A surface rich in lysine and arginine poses a chemical problem: its long, flexible, positively charged side chains are well accommodated by water, and a binder must offer them something in exchange. The target here is the protein component of ribonuclease P from the Bacteroidota/Chlorobiota group, and its site mixes such residues with aromatic rings and exposed backbone. The binder is a 67-residue miniprotein with three helices. All structures and outcomes are computed, and none has been checked by experiment.

Target sequence: MKQYGLSAAERIKRKKDFELVYNKGYVLISPSKKLKAIYYAESQAEDPGVKTAYAVARKSGKAVWRNRIKRLMRESYRLNKSILTEPCNENKIKLLLVFASHTMNQTRNKKVKLNEVMPEVVELMKKVKDRLELK

Starting binder: MKEISEEELKKILSERLNLIDSDMPIDFIVEILYGYLKNKGLLKEYSNISKELVEKIVKEIIKEMEE

Computed backbone of the complex, before any changes:
Amino acid sequence: MKQYGLSAAERIKRKKDFELVYNKGYVLISPSKKLKAIYYAESQAEDPGVKTAYAVARKSGKAVWRNRIKRLMRESYRLNKSILTEPCNENKIKLLLVFASHTMNQTRNKKVKLNEVMPEVVELMKKVKDRLELK
Amino acid sequence: MKEISEEELKKILSERLNLIDSDMPIDFIVEILYGYLKNKGLLKEYSNISKELVEKIVKEIIKEMEE
């Protein structure tokens, strides 16, 4: 497996953590409605920081297209992660965050580029930061 | 106690599955969806919902999507 993603410490990997974010998390939708974020946060955490995952529904397109969308979301987060990692560490917040496709699919968005995805990811990150009241 | 039809359960699980990544391992999907059903009170309302039934139906949904 190549090093195209975040480090293992920055990824959601545990079944329990996926259960927390999907079943107890809050949903935010990007302004264009193309993407969404699902997040779950714990204050006063002993292990503060941000763990992420990237989700594209099977119905949204073929595997190559879906994997490209996940890579673009992951790259968008990686290049901007200080927006969340710094304030979460400073405020002792453990944040579980899933970036997901919402209305974006292969039929409507055949060729997708980083400059189309990154603003959506950054806006979602800013909304999460605002919802957590981090300064 | 009632029994939920597999058709009704499949509809509920299909909608929720759209939030979950297409490459998520089946056993993770089953745990997430079973937890969802528990949080909605469906495990108390219906006697026939088990992780085994959820897994069966999830596999059917995914197979149908792979046309």

The binder's loop after its first helix reaches target Val56, Arg58, Arg66 and Lys70. Its second helix lies against target Lys15, Phe18 and Tyr22, and its third meets Arg58 and Lys59. Each mutant is compared with the working design, the best so far, which is initially the starting binder. Edits are always to the binder.

## Mutant 1: positions 19, 22, 31 and 65

With valine in place of Leu19, phenylalanine in place of Ser22, asparagine in place of Glu31 and tyrosine in place of Met65, the binder ranks far worse. The loop serine hydrogen-bonds to target Val56, Arg58 and Arg66, whereas phenylalanine only grazes Arg58. Val19 loses hold of target Tyr22, and Tyr65 hardly reaches Lys59. Asn31 removes a like-charge pairing with target Glu19, evidently too little compensation.

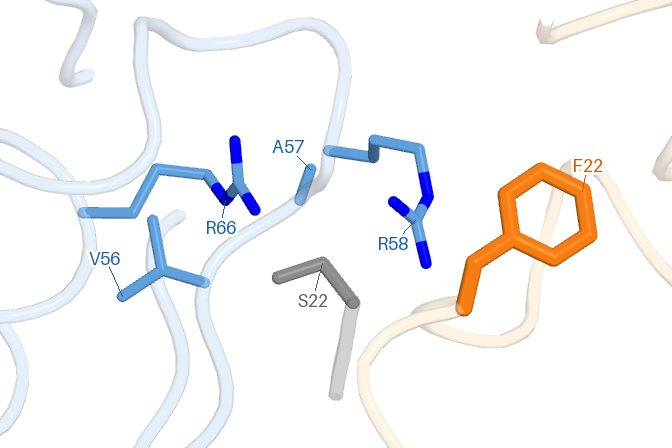
Phenylalanine in place of Ser22 near target Val56, Arg58 and Arg66, with the old side chain gray, the new one orange and target residues blue. Dashes in these pictures mark polar contacts in a single prediction; some don't hold up in repeat predictions, and the text doesn't count them.

## Mutant 2: positions 22 and 65

Glutamine in place of Ser22 and tyrosine in place of Met65 are predicted to diminish binding greatly. Tyr65 packs on target Arg58 and Lys59 as methionine does. Gln22 hydrogen-bonds to Arg58 but gives up Val56 and Arg66, making the loop the likelier source of harm.

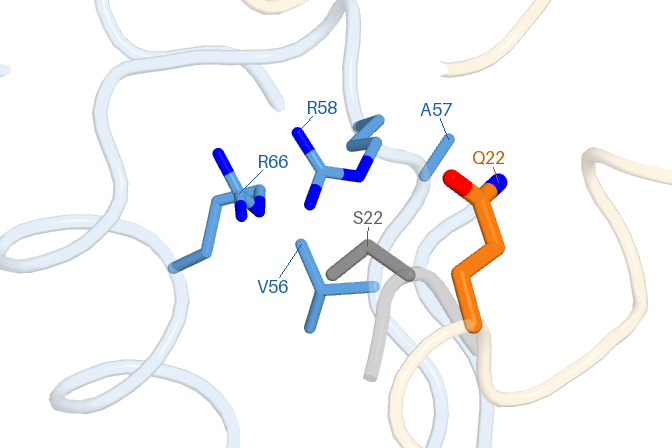
Glutamine in place of Ser22, with target Val56, Arg58 and Arg66.

## Mutant 3: positions 28 and 39

Given tryptophan in place of Phe28 and serine in place of Asn39, the modelled interaction gets much weaker. The larger ring adds packing on target Lys13 and Arg14, while position 39 stays peripheral. Binder Asp27 loses its salt bridge to Lys15, and Ile32 its backbone hydrogen bond to Asn23. The second helix may sit differently, but neither edit can be singled out.

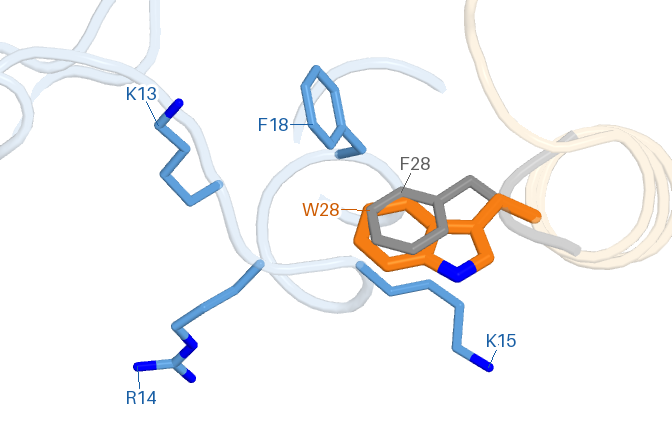
Tryptophan in place of Phe28, with target Lys13, Arg14, Lys15 and Phe18.

## Mutant 4: positions 19, 22, 27 and 31

Phenylalanine in place of Leu19, threonine in place of Ser22, glutamate in place of Asp27 and lysine in place of Glu31 rank far worse. No reliable bound arrangement emerges. Lys31 could be repelled by target Lys15, but there are no contacts against which to test that idea.

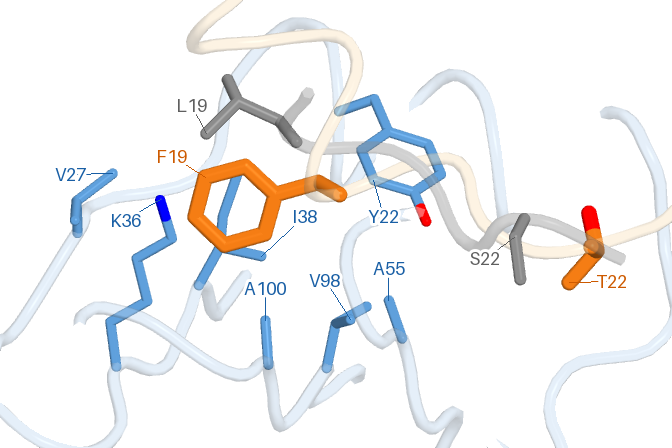
Phenylalanine in place of Leu19 and threonine in place of Ser22, with target Tyr22, Lys36, Ile38 and Ala55.

## Mutant 5: positions 22, 28, 31 and 65

Glutamate in place of Ser22, tryptophan in place of Phe28, aspartate in place of Glu31 and aspartate in place of Met65 are predicted to boost binding. Glu22 gives up the hydrogen bonds to target Val56, but keeps a backbone bond to Arg58 and forms a salt bridge with Arg66. Asp31, shorter than glutamate, pairs with target Lys15 and no longer crowds the like charge of Glu19. Trp28 extends the packing to Arg14, and Asp65 still lies on Arg58 and Lys59.

Better charge matching is a plausible explanation. Trp28 also appears in mutant 3, so its value may depend on its neighbors. All four edits enter the working design.

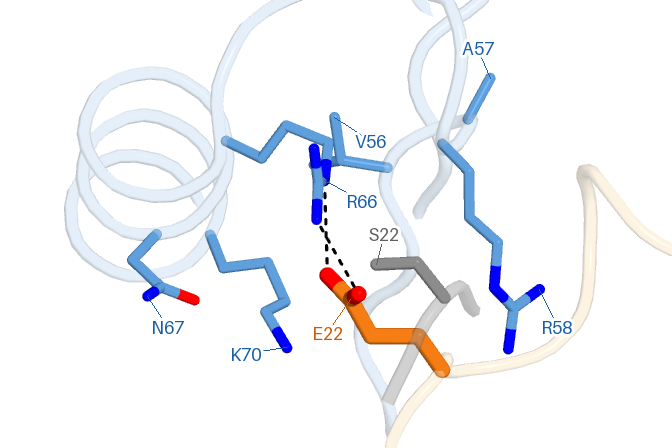
Glutamate in place of Ser22, with target Val56, Arg58, Arg66 and Lys70.

## Mutant 6: positions 16 and 20

Alanine in place of Arg16 and threonine in place of Ile20 make the modelled interaction much weaker. Both edits loosen the grip on target Tyr22: alanine cannot supply arginine's hydrogen bond to its backbone, and the smaller, polar threonine only brushes it. Binder Asp21 also loses its salt bridge to Lys70, although Glu22 gains one there.

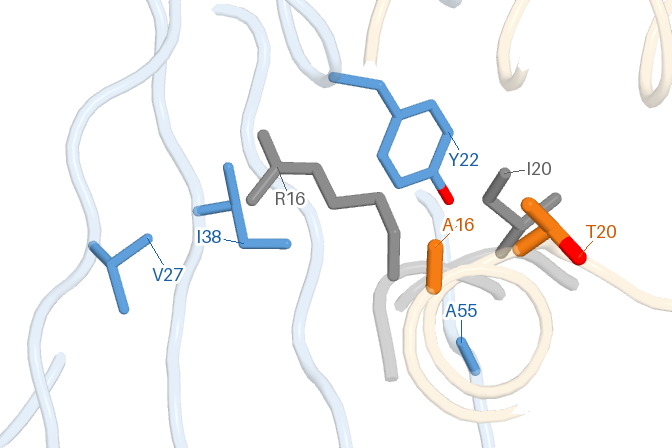
Alanine in place of Arg16 and threonine in place of Ile20, with target Tyr22, Val27, Ile38 and Ala55.

## Mutant 7: positions 18 and 19

With aspartate in place of Asn18 and alanine in place of Leu19, the binder ranks better. Asp18 keeps the packing on target Ala57 and adds a salt bridge to Lys59, gaining charge with almost no change in shape. Ala19 sheds leucine's packing on target Tyr22, Lys36 and Ile38 but preserves the backbone hydrogen bond to Tyr22, which suggests that bulk is dispensable here. Both edits are carried into the working design.

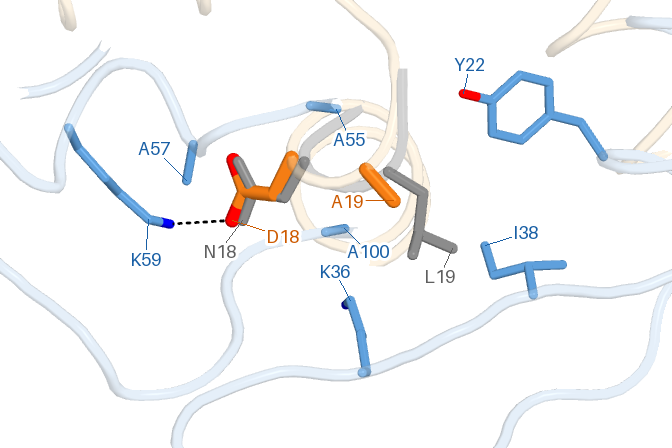
Aspartate in place of Asn18 and alanine in place of Leu19, with target Tyr22, Lys36, Ile38, Ala57 and Lys59.

## Mutant 8: positions 15, 16, 23 and 24

Arginine in place of Glu15, tyrosine in place of Arg16, glutamate in place of Asp23 and glutamate in place of Met24 are predicted to be very harmful. The binder has no dependable placement. The edits disturb partners of target Tyr22, Lys70 and Phe18, and burying a carboxylate against the Phe18 ring could be especially costly.

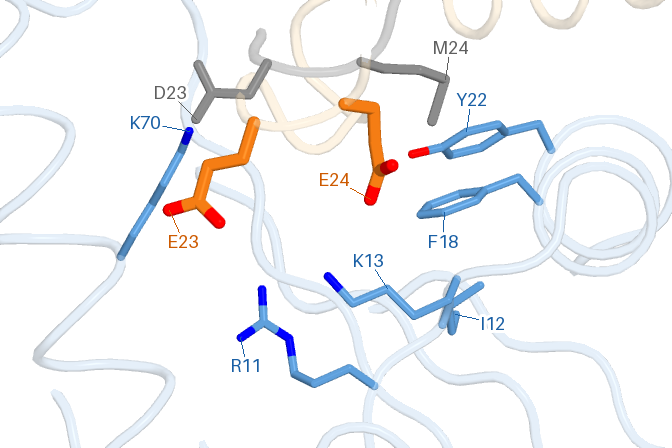
Glutamate in place of both Asp23 and Met24, with target Arg11, Phe18, Tyr22 and Lys70.

## Mutant 9: positions 16, 22, 24 and 35

A mutant with alanine in place of Arg16, serine in place of Glu22, histidine in place of Met24 and lysine in place of Gly35 ranks far worse. Its position on the target is uncertain. It removes the side chains that bond to target Tyr22 and Arg66, though serine works at position 22 in the starting binder and is unlikely to be the whole cause.

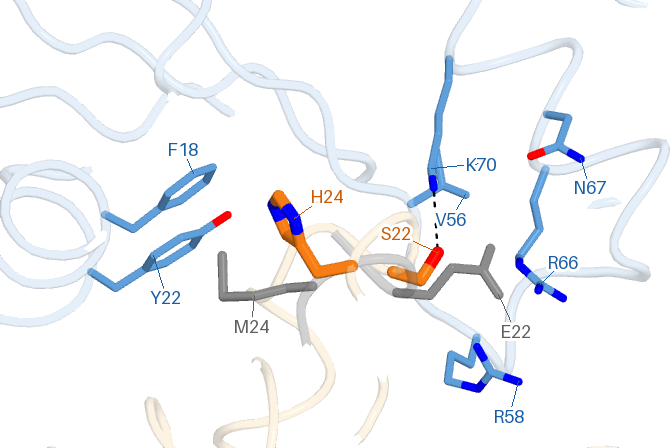
Serine in place of Glu22 and histidine in place of Met24, with target Phe18, Arg58 and Arg66.

## Mutant 10: positions 20, 24, 28 and 62

Valine in place of Ile20, tryptophan in place of Met24, tyrosine in place of Trp28 and tryptophan in place of Ile62 are predicted to diminish binding sharply. Val20 still packs on target Tyr22, Trp24 reaches beyond Phe18 to Tyr22 and Ala55, and Tyr28 and Trp62 add hydrogen bonds to Lys13 and Arg58. These gains do not explain the result. The loss of backbone bonds from binder Glu22 to Arg58 and Tyr36 to Asn23 may matter more.

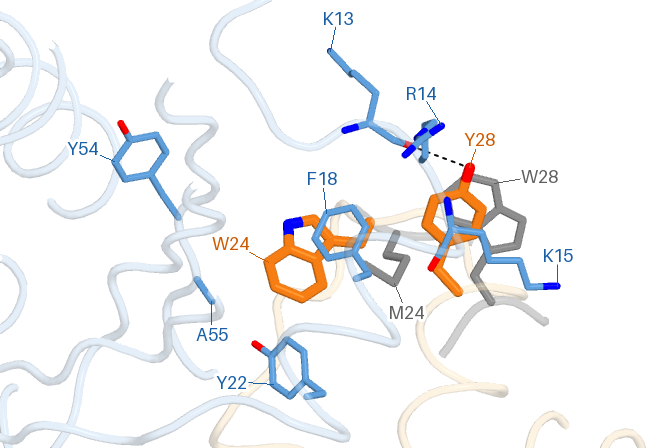
Tryptophan in place of Met24 and tyrosine in place of Trp28, with target Lys13, Lys15, Phe18, Tyr22 and Ala55.

## Mutant 11: positions 21 and 35

The modelled interaction gets far weaker with glutamate in place of Asp21 and tyrosine in place of Gly35. The longer acid leaves target Lys70 for Arg11, also contacting Phe18, Tyr22 and Tyr54, while Tyr35 packs on Asn23. Binder Glu22 and Tyr36 again lose their backbone bonds. Conserving a charge does not necessarily conserve its partner.

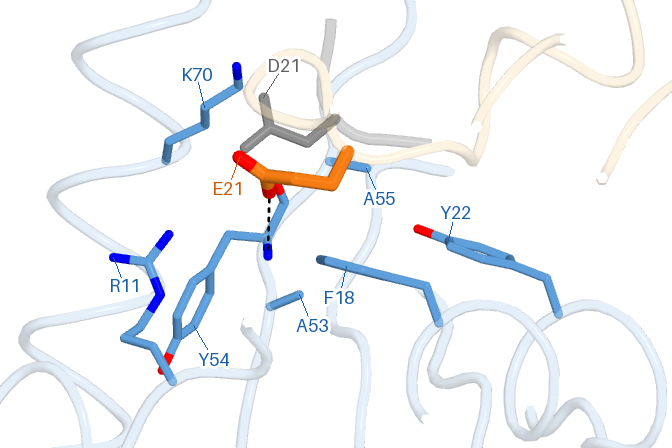
Glutamate in place of Asp21, with target Arg11, Phe18, Tyr22, Tyr54 and Lys70.

## Mutant 12: positions 15, 21, 22 and 32

Arginine in place of Glu15, serine in place of Asp21, lysine in place of Glu22 and phenylalanine in place of Ile32 rank far worse. The loop forfeits its salt bridges from positions 21 and 22 to target Lys70 and Arg66, and neither new basic residue finds a stable partner. Phe32 trades target Tyr22 for Lys15. Added positive charge probably suits this basic surface poorly.

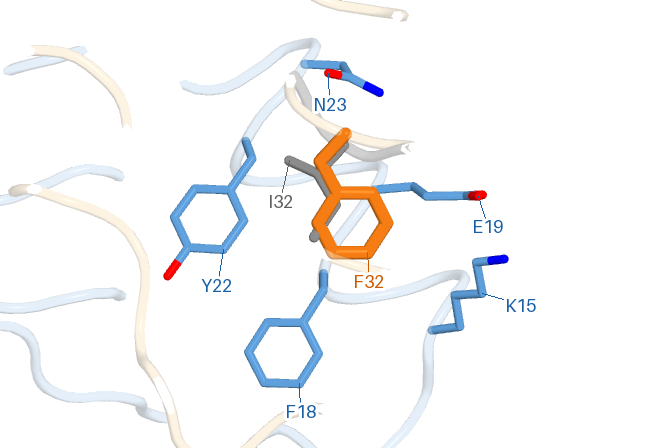
Phenylalanine in place of Ile32, with target Lys15, Phe18, Glu19 and Tyr22.

## Mutant 13: positions 17 and 35

Phenylalanine in place of both Leu17 and Gly35 is predicted to be very harmful. The rings turn glancing contacts with target Arg58 and Asn23 into packing. However, binder Asp21 parts from Lys70 and Glu22 from Arg58, suggesting that bulk at the edges displaces the loop.

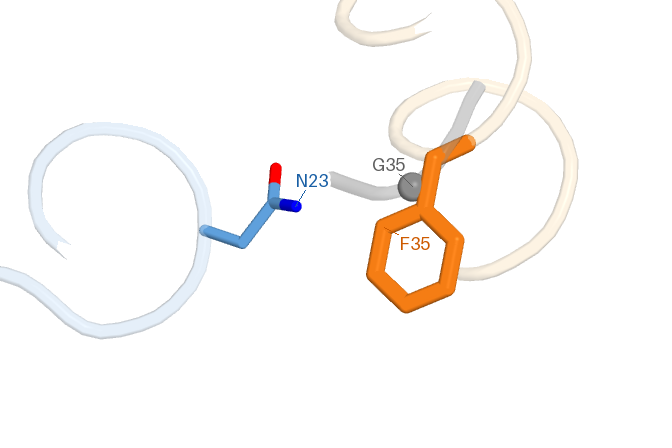
Phenylalanine in place of Gly35, with target Asn23.

## Mutant 14: positions 15, 17, 21 and 39

With glutamine in place of Glu15, phenylalanine in place of Leu17, asparagine in place of Asp21 and arginine in place of Asn39, the binder ranks far worse. Neutral Asn21 abandons target Lys70 for Phe18, Tyr22, Ala53 and Tyr54, and Gln15 holds no contact. Phe17 packs on Arg58 and Arg39 hydrogen-bonds to Asn23, but binder Glu22 and Tyr36 lose their backbone bonds to those same residues.

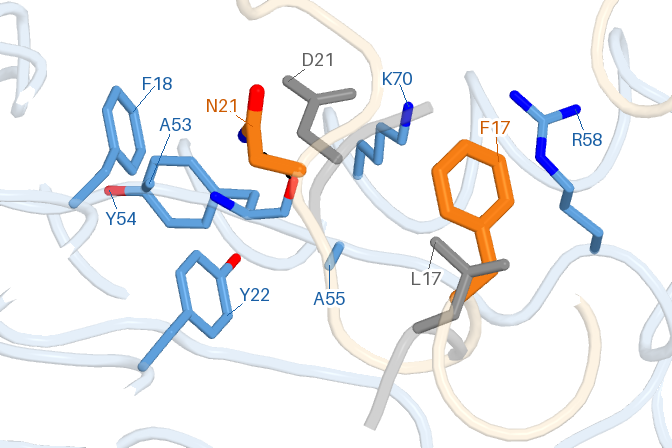
Phenylalanine in place of Leu17 and asparagine in place of Asp21, with target Phe18, Tyr54, Arg58 and Lys70.

## Mutant 15: positions 20 and 22

Phenylalanine in place of Ile20 and glutamine in place of Glu22 greatly weaken the modelled interaction. Phe20 keeps the packing on target Tyr22. Gln22 resembles glutamate but lacks its charge, and it loses Arg66 and only skims Arg58. The salt bridges of binder Asp18 and Asp21 also disappear, hinting that these contacts support one another.

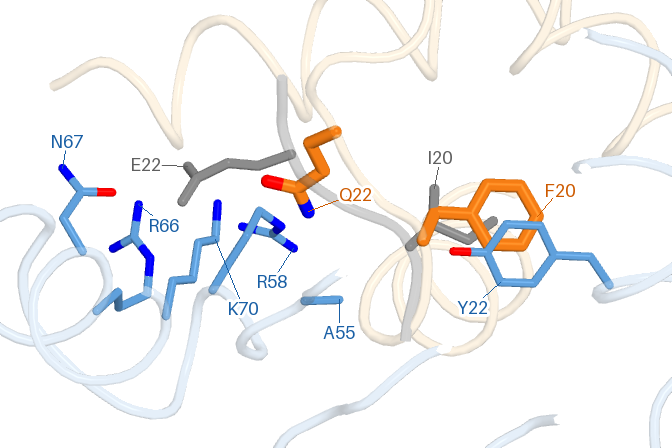
Phenylalanine in place of Ile20 and glutamine in place of Glu22, with target Tyr22, Arg58 and Arg66.

## Mutant 16: positions 18 and 31

Tyrosine in place of Asp18 and asparagine in place of Asp31 are predicted to diminish binding severely. No convincing complex results. The edits remove the acids paired with target Lys59 and Lys15, which may anchor separate parts of the interface.

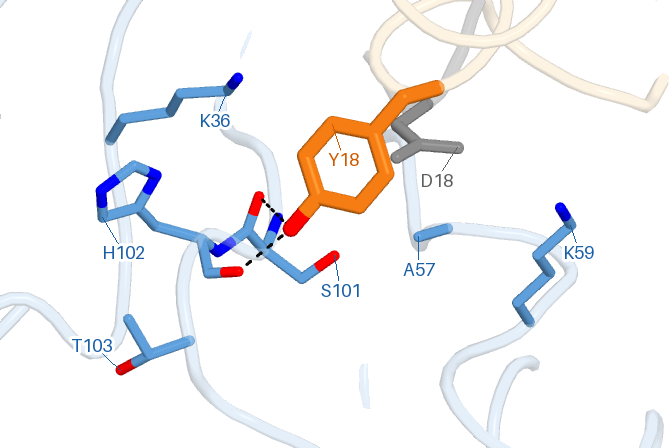
Tyrosine in place of Asp18, with target Lys36, Ala57 and Lys59.

## Mutant 17: positions 28 and 31

A binder with tyrosine in place of Trp28 and glutamate in place of Asp31 ranks far worse. The smaller ring loses target Arg14. The longer acid loses its salt bridge to Lys15 and again approaches Glu19, inviting repulsion. Binder Asp27 takes over the Lys15 pairing, but Glu22 lets go of Arg58.

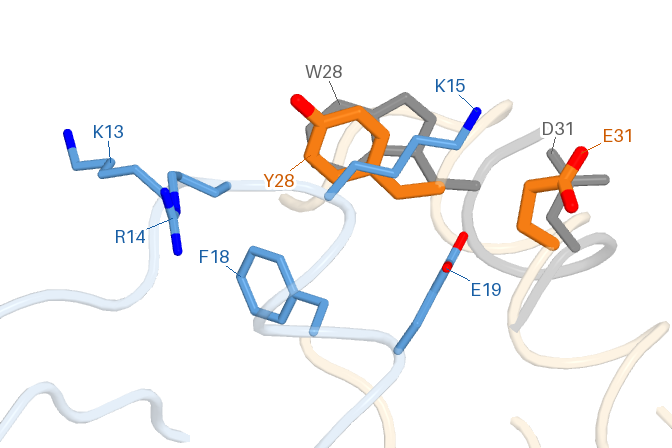
Tyrosine in place of Trp28 and glutamate in place of Asp31, with target Arg14, Lys15, Phe18 and Glu19.

## Mutant 18: positions 17 and 22

Threonine in place of Leu17 and tyrosine in place of Glu22 make the modelled interaction much weaker. The binder shifts, and its new tyrosine leaves target Arg58 and Arg66 for Tyr22, Ala55 and Val98. Thr17 makes no lasting contact, and binder Asp18 loses Lys59. The ring seems to find a less polar setting at the expense of the original alignment.

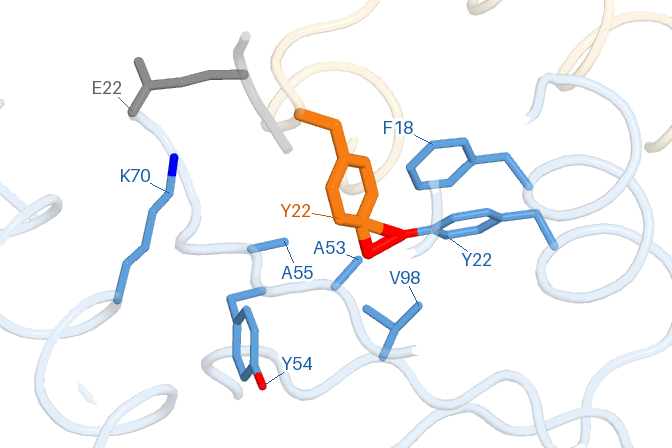
Tyrosine in place of Glu22, with target Tyr22, Ala55 and Val98.

## Mutant 19: positions 16 and 32

Asparagine in place of Arg16 and tyrosine in place of Ile32 rank worse. Asparagine is probably too short to reach the backbone of target Tyr22. Tyr32 keeps target Phe18 and Tyr22 but exchanges Glu19 for Asn23, while binder Asp21 switches from Lys70 to Arg11. The working design is unchanged.

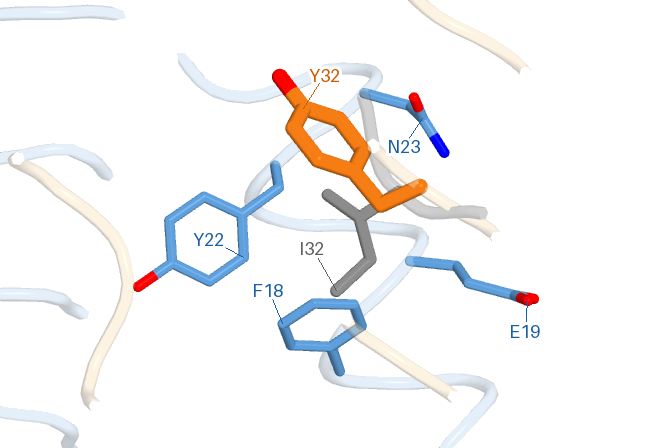
Tyrosine in place of Ile32, with target Phe18, Glu19, Tyr22 and Asn23.

## What the target wants

The best design overall is mutant 7, which carries Asp18, Ala19, Glu22, Trp28, Asp31 and Asp65. It ranks far better than the starting binder, and its interface is predicted with confidence.

Final binder: MKEISEEELKKILSERLDAIDEDMPIDWIVDILYGYLKNKGLLKEYSNISKELVEKIVKEIIKEDEE

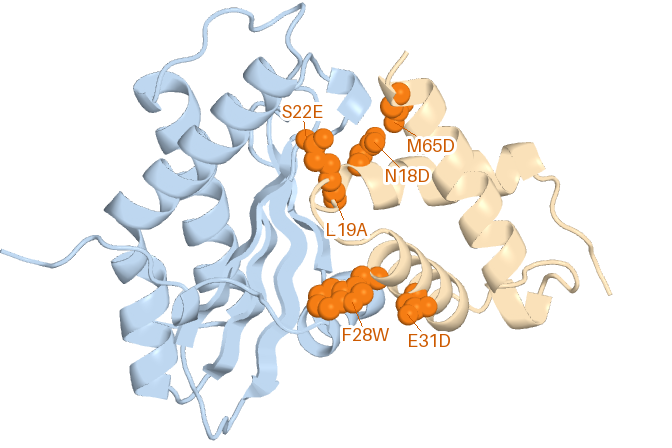
The final complex, with the target pale blue, the binder pale orange and side chains that differ from the start as orange spheres.

Since every mutant combines edits, preferences at single positions are inferences. The predictions favor well-placed acids: binder Asp18 for target Lys59, Asp21 and Asp23 for Lys70, Glu22 for Arg66, and Asp31 for Lys15. Length appears to matter alongside charge, with the shorter aspartate preferred at positions 21 and 31.

Around target Phe18 and Tyr22, they favor nonpolar packing from binder Ile20, Met24, Trp28 and Ile32, with Arg16 reaching the Tyr22 backbone. Alanine suffices at position 19, while Ile62 and Asp65 lie against target Arg58.

The predictions disfavor neutralizing or reversing the paired acids, shortening Arg16, and placing aromatic rings at binder positions 17, 22 or 35. Extra contacts repeatedly fail to compensate when the loop loses its hold on target Arg58, Arg66 or Lys70.